# Design review: a nanobody on a helical face of a DUF1330 domain protein

The site reviewed here poses a mixed chemical problem. Its centre is greasy, lined by phenylalanine, leucine, valine and alanine side chains from the target's helices, while lysines, glutamines, serines and threonines are scattered through and around it. A binder has to bury hydrophobic surface without stranding polar groups, and its own charges have to land where the target can answer them. The target is a bacterial DUF1330 domain-containing protein, and the binder is a nanobody, a single antibody domain that makes contact mainly through three loops, CDR1 to CDR3. Every structure and binding outcome below is a computed estimate, and only experiments could confirm it.

Target sequence: MKQRYIDVTQEQGKAFFTSGVEGPITMLNLLKFREEADYTAHPALAPEATISGQQAYKKYMKHTTPYLQESGGEVLFSGAAHGYLIGPTEKEWDMVLLVRYPSPQVFLSFASNKGYLEGIGHRTAALEDSRLLPLSTFEQT

Starting nanobody sequence: DVQLQASGGGSVQAGGSLRLSCVASQNIDDIALMGWYRQVPGSQRERVALIAPFFIYYAGSVEGRFTISRDNAKNSIYLQMNNLKPEDSAVYYCRAFKGKDYWGQGTQVTVSS

Co-folded model of the target and the binder:
């Protein structure tokens, strides 16, 4: 039975946001789309015709972009994921995003914005599985 | 700018209770991170409790005795402090993060044995 990871948990949220990490962070998003989007939990957002998980995620990103920009967040990279060159043989992910925020607190403000949250149902409908991994940049010489 | 007004401090005997309030100068619906800190003279300010959309944090020394809560309609957060100990004596400051940190002026809590 495969466990799905969609939302931040209380334990992991507490751990990261009280860890003392400061300054800019980059959020690595690993995304696995449902074949068909599932709006059962958010029927008011459901389109008239059935759409794919990837199409639902595009709706989520379109909704999200103005709030991300307003917060000071920035998409550094977005791309289709291929199978691992080193790793398990099964293709796990469909898409990768790297999103930079000026600070962990800015991410928290973005993620709790009421306007942003009105469209989060598209993300829930789109995803079979996901990972969100906070990163700090090493200084380059 | 967000202005924060903390109140509800006072003197109480050990085992007693106090309820701190922090009222913001503006609507707090869009303020994700708020909390309470405390400071004893000569020491650094200590994180006591945080309230955020994904989590609530309590310092280990107060967990089970203190409860943070939020009432957006009153633009306020609260700290219910039960079973108070002399070690809880400090100036308590409320915090809000909106683009940057904002701090209240603090309210004194004194717990006598």
């Amino acid at each position: 039975m495969k466990q799905r990871y969609i939302d931040v948990t209380q334990e992991q949220g507490k751990a990261f946001f009280t860890s003392g990490v400061e300054g800019p962070i980059t959020m690595l998003n690993l995304l696995k789309f449902r074949e068909e989007a599932d709006y059962t939990a958010h029927p008011a957002l459901a389109p008239e015709a059935t759409i794919s998980g990837q199409q639902a995620y595009k709706k989520y990103m379109k909704h999200t972009t103005p709030y991300l920009q307003e917060s000071g967040g920035e998409v550094l990279f977005s791309g289709a994921a291929h199978g691992y060159l080193i790793g398990p043989t099964e293709k796990e992910w469909d898409m990768v995003l790297l999103v930079r925020y000026p600070s962990p607190q800015v991410f928290l403000s973005f993620a709790s914005n009421k306007g942003y949250l009105e469209g989060i149902g598209h993300r829930t409908a789109a995803l079979e599985d996901s990972r969100l991994l906070p990163l700090s940049t090493f200084e380059q010489t | 700018d967000v202005q924060l007004q903390a109140s509800g401090g006072g003197s109480v005997q050990a085992g007693g209770s106090l309820r701190l309030s922090c009222v913001a100068s503006q609507n707090i619906d869009d303020i994700a991170l708020m909390g309470w800190y405390r400071q004893v003279p000569g020491s650094q300010r200590e994180r006591v409790a945080l309230i955020a959309p994904f989590f609530i944090y309590y310092a280990g020394s107060v967990e089970g005795r203190f409860t943070i809560s939020r009432d957006n309609a009153k633009n306020s957060i609260y700290l219910q402090m039960n079973n108070l100990k002399p070690e809880d004596s400090a100036v308590y400051y409320c915090r809000a993060f909106k683009g940057k940190d904002y701090w209240g002026q603090g309210t004194q809590v004194t717990v006598s044995s």

Residues were numbered sequentially along each chain, not by an antibody scheme. In the starting model, the binder's CDR2 carried most of the contact. Its Phe54 lay against target Val8, Leu108 and Ala111, its Phe55 against Gly13, Lys14 and Phe17, and its Tyr57 against Lys14 and Thr18. Pro53 touched Ser112, and the backbone of Ile56 hydrogen-bonded to Gln10. From CDR1, Asp29 formed a salt bridge with Lys114 and Ala32 met Leu108. Framework Arg47 reached Thr18, and CDR3 supplied Phe97, set against Gln105 and Val106. Each mutant below was built on the running best, which at first was this starting design.

1. Quick pass on F97L, in CDR3: it seemed binding-neutral by prediction, and the running best stayed as it was. Phe97 had packed against target Gln105 and Val106; Leu97 kept only Gln105, while the binder's Phe55 picked up a contact with Gln10. The likely inference is that a greasy side chain sufficed here and an aromatic ring was not essential.

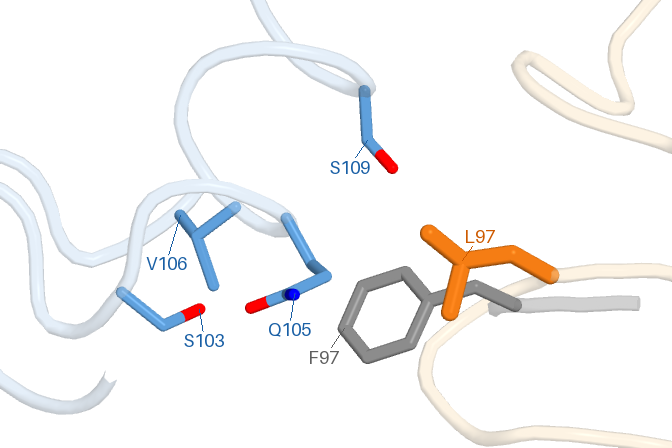
F97L in close-up, with the old side chain in gray, the new one in orange and target residues, including Gln105 and Val106, in blue. The close-ups each come from a single predicted structure, whose polar contacts are dashed; the description keeps to bonds found in a majority of the models.

2. For the variant I28V, predicted affinity was at parity with the running best, which was kept. Residue 28 sits in CDR1, and neither the isoleucine nor the valine held a steady contact with the target. A small trim between two similar hydrophobic side chains, away from the interface, would be expected to matter little.

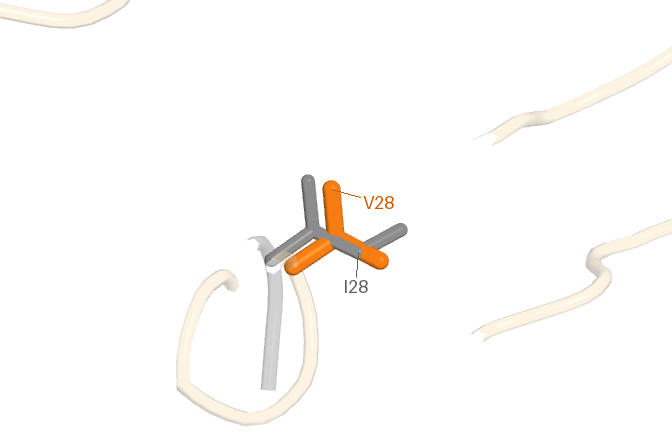
I28V in close-up, with no target residue close enough to be drawn.

3. Given A32N, the mutant was expected to fall far short of the running best in binding the target, so the edit was dropped. Ala32, in CDR1, had rested its small methyl group on target Leu108. With asparagine there, the model gave no dependable placement, so no new contacts could be read. A plausible reason is that a larger, polar amide was poorly matched to a leucine.

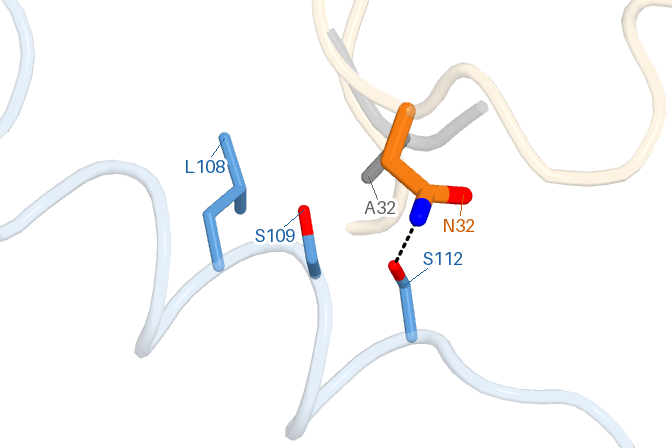
A32N in close-up, with target residues Leu108, Ser109 and Ser112.

4. Quick pass on F55L, in CDR2: it seemed to hurt predicted binding badly, and the running best stood. Phe55 had covered target Gly13, Lys14 and Phe17. The leucine mutant had no trustworthy pose, which leaves its contacts unknown. Leucine is still hydrophobic, so the inference is that this spot called for the broad, flat face of an aromatic ring and not just for grease.

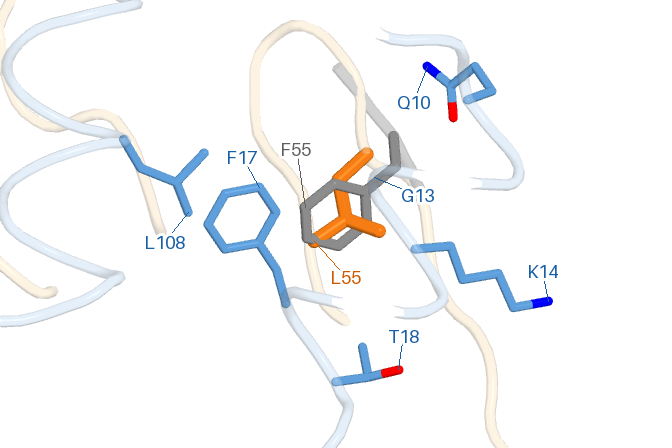
F55L in close-up, with target residues including Gly13, Lys14 and Phe17.

5. For the variant A32D plus F54R, the prediction was a large affinity loss, and neither edit was carried forward. Ala32 of CDR1 had met target Leu108, and Phe54 of CDR2 had packed against Val8, Leu108 and Ala111. The modelled complex was too uncertain to show where the new side chains went. Placing two charged groups against a hydrophobic patch probably carried a cost, though the pair does not show which edit did more harm.

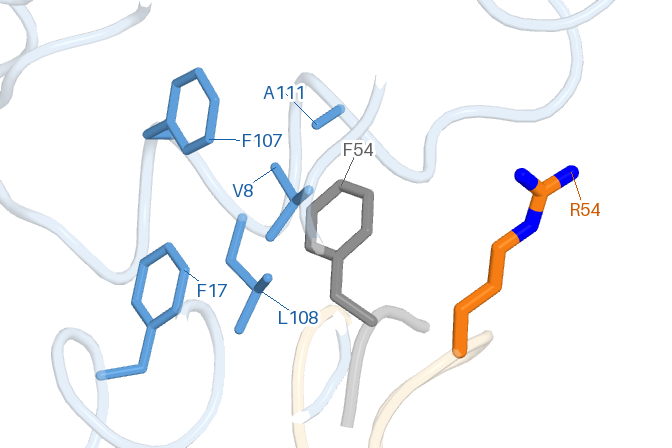
F54R in close-up, the variant laid onto the earlier design's pose, with target residues including Val8, Leu108 and Ala111.

6. Given Y57G, the mutant was expected to fall far short of the running best in binding the target, which therefore did not change. Tyr57, near the end of CDR2, had packed against Lys14 and Thr18 on the target. Glycine has no side chain to replace that contact, and the model could not settle on a pose. Loss of the whole aromatic group is the simplest explanation.

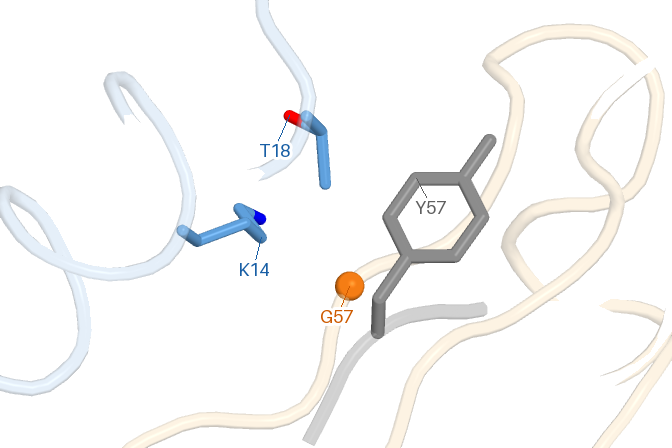
Y57G in close-up, with target residues Lys14 and Thr18.

7. Quick pass on A32F with L50F: the pair seemed to hurt predicted binding severely, and both edits were set aside. Ala32 had touched target Leu108, whereas Leu50, in CDR2, had made only marginal contact with Thr18. No reliable arrangement emerged for the double mutant. Both edits added bulk, so crowding is a reasonable suspicion, but the two effects cannot be separated.

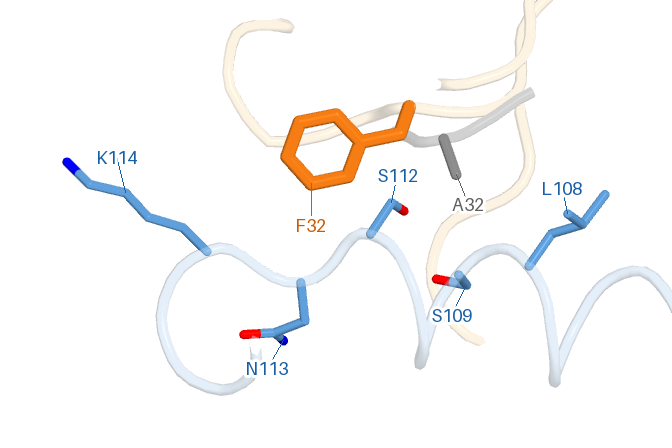
A32F in close-up, with target residues including Leu108, Ser109 and Lys114.

8. For the variant F54R plus Y57V, predicted affinity showed another large loss, and the running best was retained. Both positions lie in CDR2: Phe54 had packed against target Val8, Leu108 and Ala111, and Tyr57 against Lys14 and Thr18. The new contacts could not be judged, because the pose was unreliable. Two aromatic rings were removed at once, which may explain the drop, but not how it divides between them.

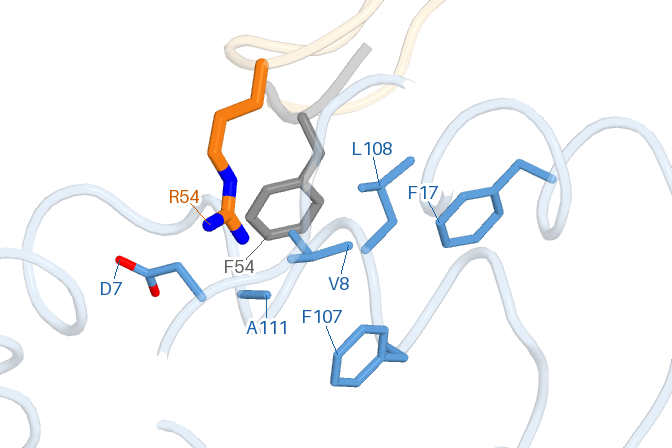
F54R in close-up, with target residues including Val8, Phe17, Leu108 and Ala111.

9. Given P53Y and F54H, the mutant was expected to fall far short of the running best in binding the target, and neither edit was kept. In CDR2, Pro53 had sat against Ser112, next to Phe54 with its hydrophobic contacts to Val8, Leu108 and Ala111. The model did not place the altered loop with any certainty. Histidine is aromatic but more polar than phenylalanine, a likely handicap in a greasy pocket; the share owed to Tyr53 is unknown.

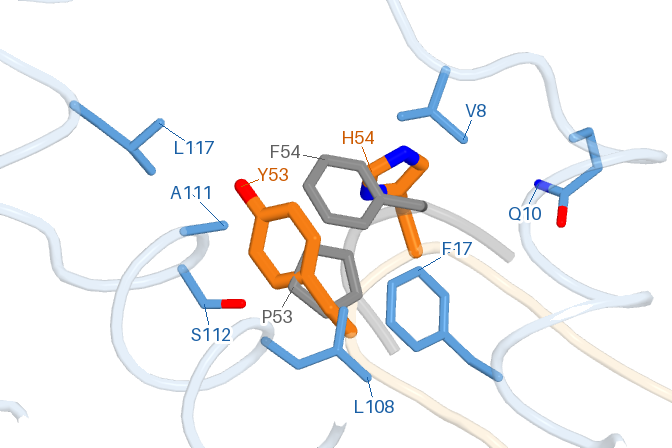
P53Y and F54H in close-up, with target residues including Val8, Leu108, Ala111 and Ser112.

10. Quick pass on I28V with I56T: the pair seemed binding-neutral by prediction, and the running best was left alone. Val28 in CDR1 again had no steady partner on the target. In CDR2, residue 56 kept its hydrogen bond to Gln10, and Phe55 gained a contact with that same glutamine. The bond to Gln10 comes from the binder's backbone, which probably explains why it survived a change of side chain.

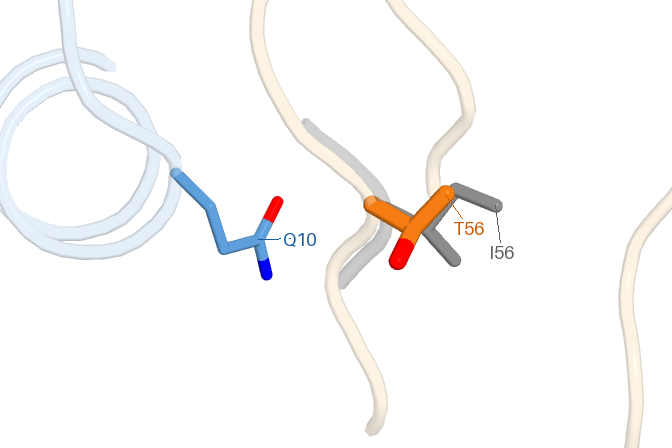
I56T in close-up, with target residue Gln10.

11. For the variant L33T plus F55I, predicted affinity fell by a wide margin, and both edits were discarded. Leu33, in CDR1, had only brushed target Gln105 and Leu108, while Phe55 in CDR2 had covered Gly13, Lys14 and Phe17. The resulting pose was not firm enough to interpret. Isoleucine, like leucine before it, lacks an aromatic ring, which is a probable part of the problem, although L33T may have contributed.

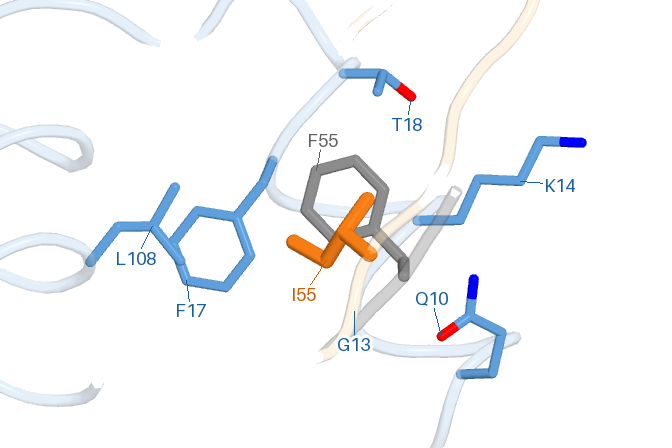
F55I in close-up, with target residues including Gly13, Lys14 and Phe17.

12. Given A32P and L33Y, the mutant was expected to fall short of the running best in binding the target, by a plain margin, and it was not adopted. Both positions are in CDR1. Pro32 touched Leu108 and Ser109 where Ala32 had met Leu108 alone, Tyr33 packed against Leu108 where Leu33 had barely reached it, and Phe55 added Gln10. The contact list grew, so it does not explain the predicted loss.

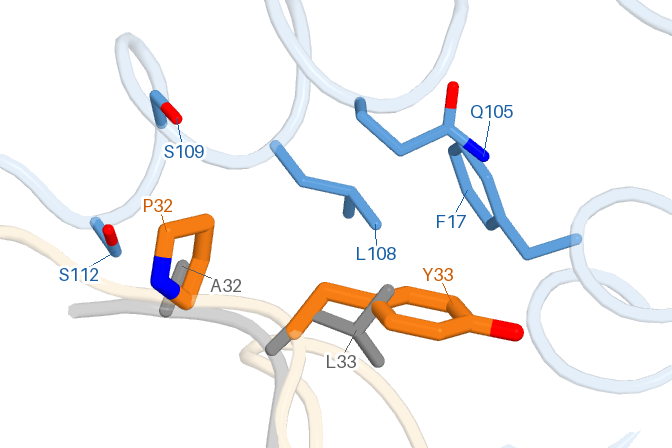
A32P and L33Y in close-up, with target residues including Gln105, Leu108 and Ser109.

13. Quick pass on P53L with F97Y: the pair seemed to help predicted binding, by a plain margin, and both edits were carried forward into a new running best. In CDR2, Leu53 still packed against target Ser112, as Pro53 had. In CDR3, Tyr97 kept Gln105 but gave up Val106. Those contacts do not account for the gain, and because the edits came together, neither can be given the credit.

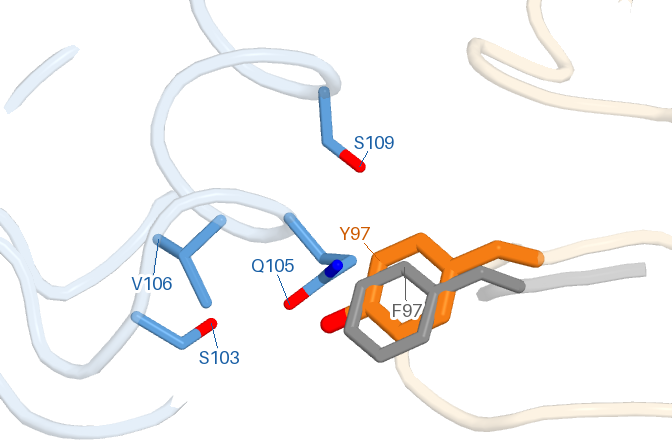
F97Y in close-up, with target residues including Gln105 and Val106.

14. For the variant Y57E, built on that new running best, the prediction was a plain affinity loss, and Tyr57 was kept. Glu57 still packed against target Lys14 and Thr18. Leu53 gained Ala111, Phe54 gained Phe17 and Phe55 gained Thr18, but framework Arg47 lost both its packing on Thr18 and its side-chain hydrogen bond to that residue's backbone. Glutamate's charge might have been expected to suit Lys14; the inference is that it did not make up for the missing aromatic ring.

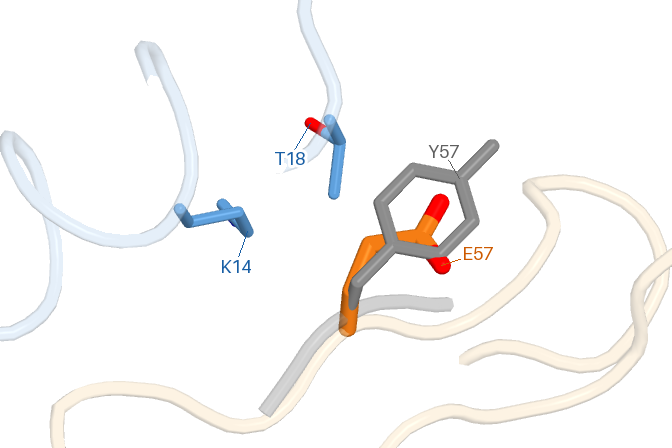
Y57E in close-up, with target residues Lys14 and Thr18.

15. Given I56L and Y57L, the mutant was expected to fall far short of the running best in binding the target, so neither CDR2 edit was accepted. The backbone of Ile56 had hydrogen-bonded to Gln10, and Tyr57 had packed against Lys14 and Thr18. Neither interaction could be traced in the mutant, whose pose was uncertain. Leucine at 57 is greasy but not aromatic, which may have been costly; the part played by I56L stays open.

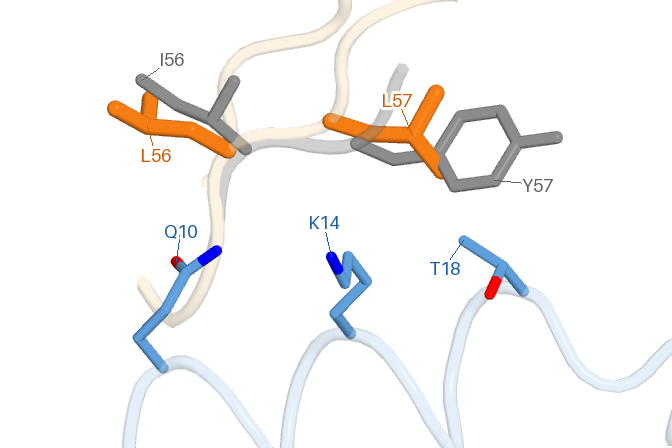
I56L and Y57L in close-up, with target residues Gln10, Lys14 and Thr18.

16. Quick pass on L53I, a single edit in CDR2: it seemed to help predicted binding, again by a plain margin, and it was carried forward as the running best. Leu53 had packed against target Ser112; Ile53 turned up against Leu117 instead. Phe54 gained Phe17 and Phe107, while Arg47 lost its hydrogen bond to the backbone of Thr18. Trading a polar neighbour for hydrophobic ones is a sensible reading of the gain.

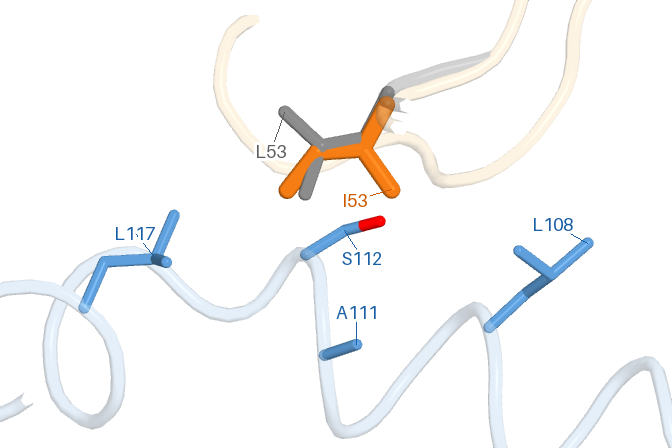
L53I in close-up, with target residues including Ser112 and Leu117.

The last mutant was the best overall, predicted to bind far better than the starting design. It differs from the start at two positions, P53I and F97Y, and its modelled interface was confident.

Final nanobody sequence: DVQLQASGGGSVQAGGSLRLSCVASQNIDDIALMGWYRQVPGSQRERVALIAIFFIYYAGSVEGRFTISRDNAKNSIYLQMNNLKPEDSAVYYCRAYKGKDYWGQGTQVTVSS

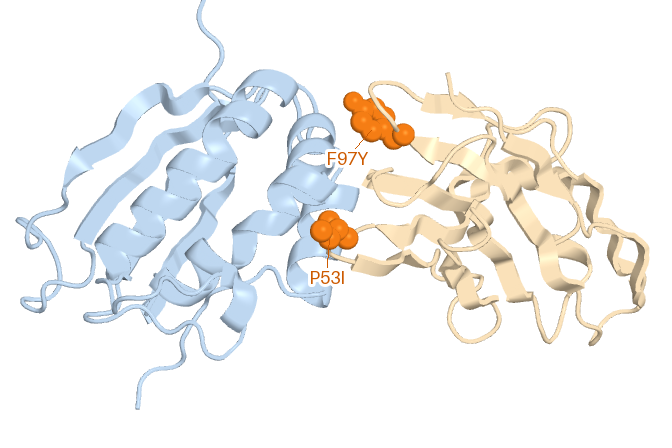
The whole final complex, with the target in pale blue, the binder in pale orange and the side chains that differ from the start as orange spheres.

What this target wants from a binder, as far as the predictions go, is a CDR2 rich in aromatic and greasy side chains. Position 55 favors phenylalanine against Gly13, Lys14 and Phe17: leucine alone was predicted to be much worse, and isoleucine fared no better in a pair. Position 57 favors tyrosine beside Lys14 and Thr18, since glycine and glutamate each lost ground alone, and valine and leucine did so in pairs. Position 54 appears to want phenylalanine in the hydrophobic pocket around Leu108; arginine and histidine both failed there, though always with a second edit.

At position 53, isoleucine near Leu117 was favored over leucine, while tyrosine was tried only alongside F54H. Position 56 contributes through its backbone and tolerated threonine. Position 97 accepted leucine without loss, and tyrosine entered with a favorable pair, so its own value is unproven.

In CDR1, keep position 32 small. Asparagine was strongly disfavored there, and aspartate, phenylalanine and proline all came with losses, though each had a partner edit. Asp29 was never varied, but its salt bridge with Lys114 is a sensible feature to preserve. Arg47 was not varied either, and its hydrogen bond to Thr18 vanished in both a weaker and a stronger predicted mutant, so that bond alone looks like a poor guide. Above all, the predictions advise against putting charge or extra polarity into the greasy centre, and against counting contacts as if more always meant better.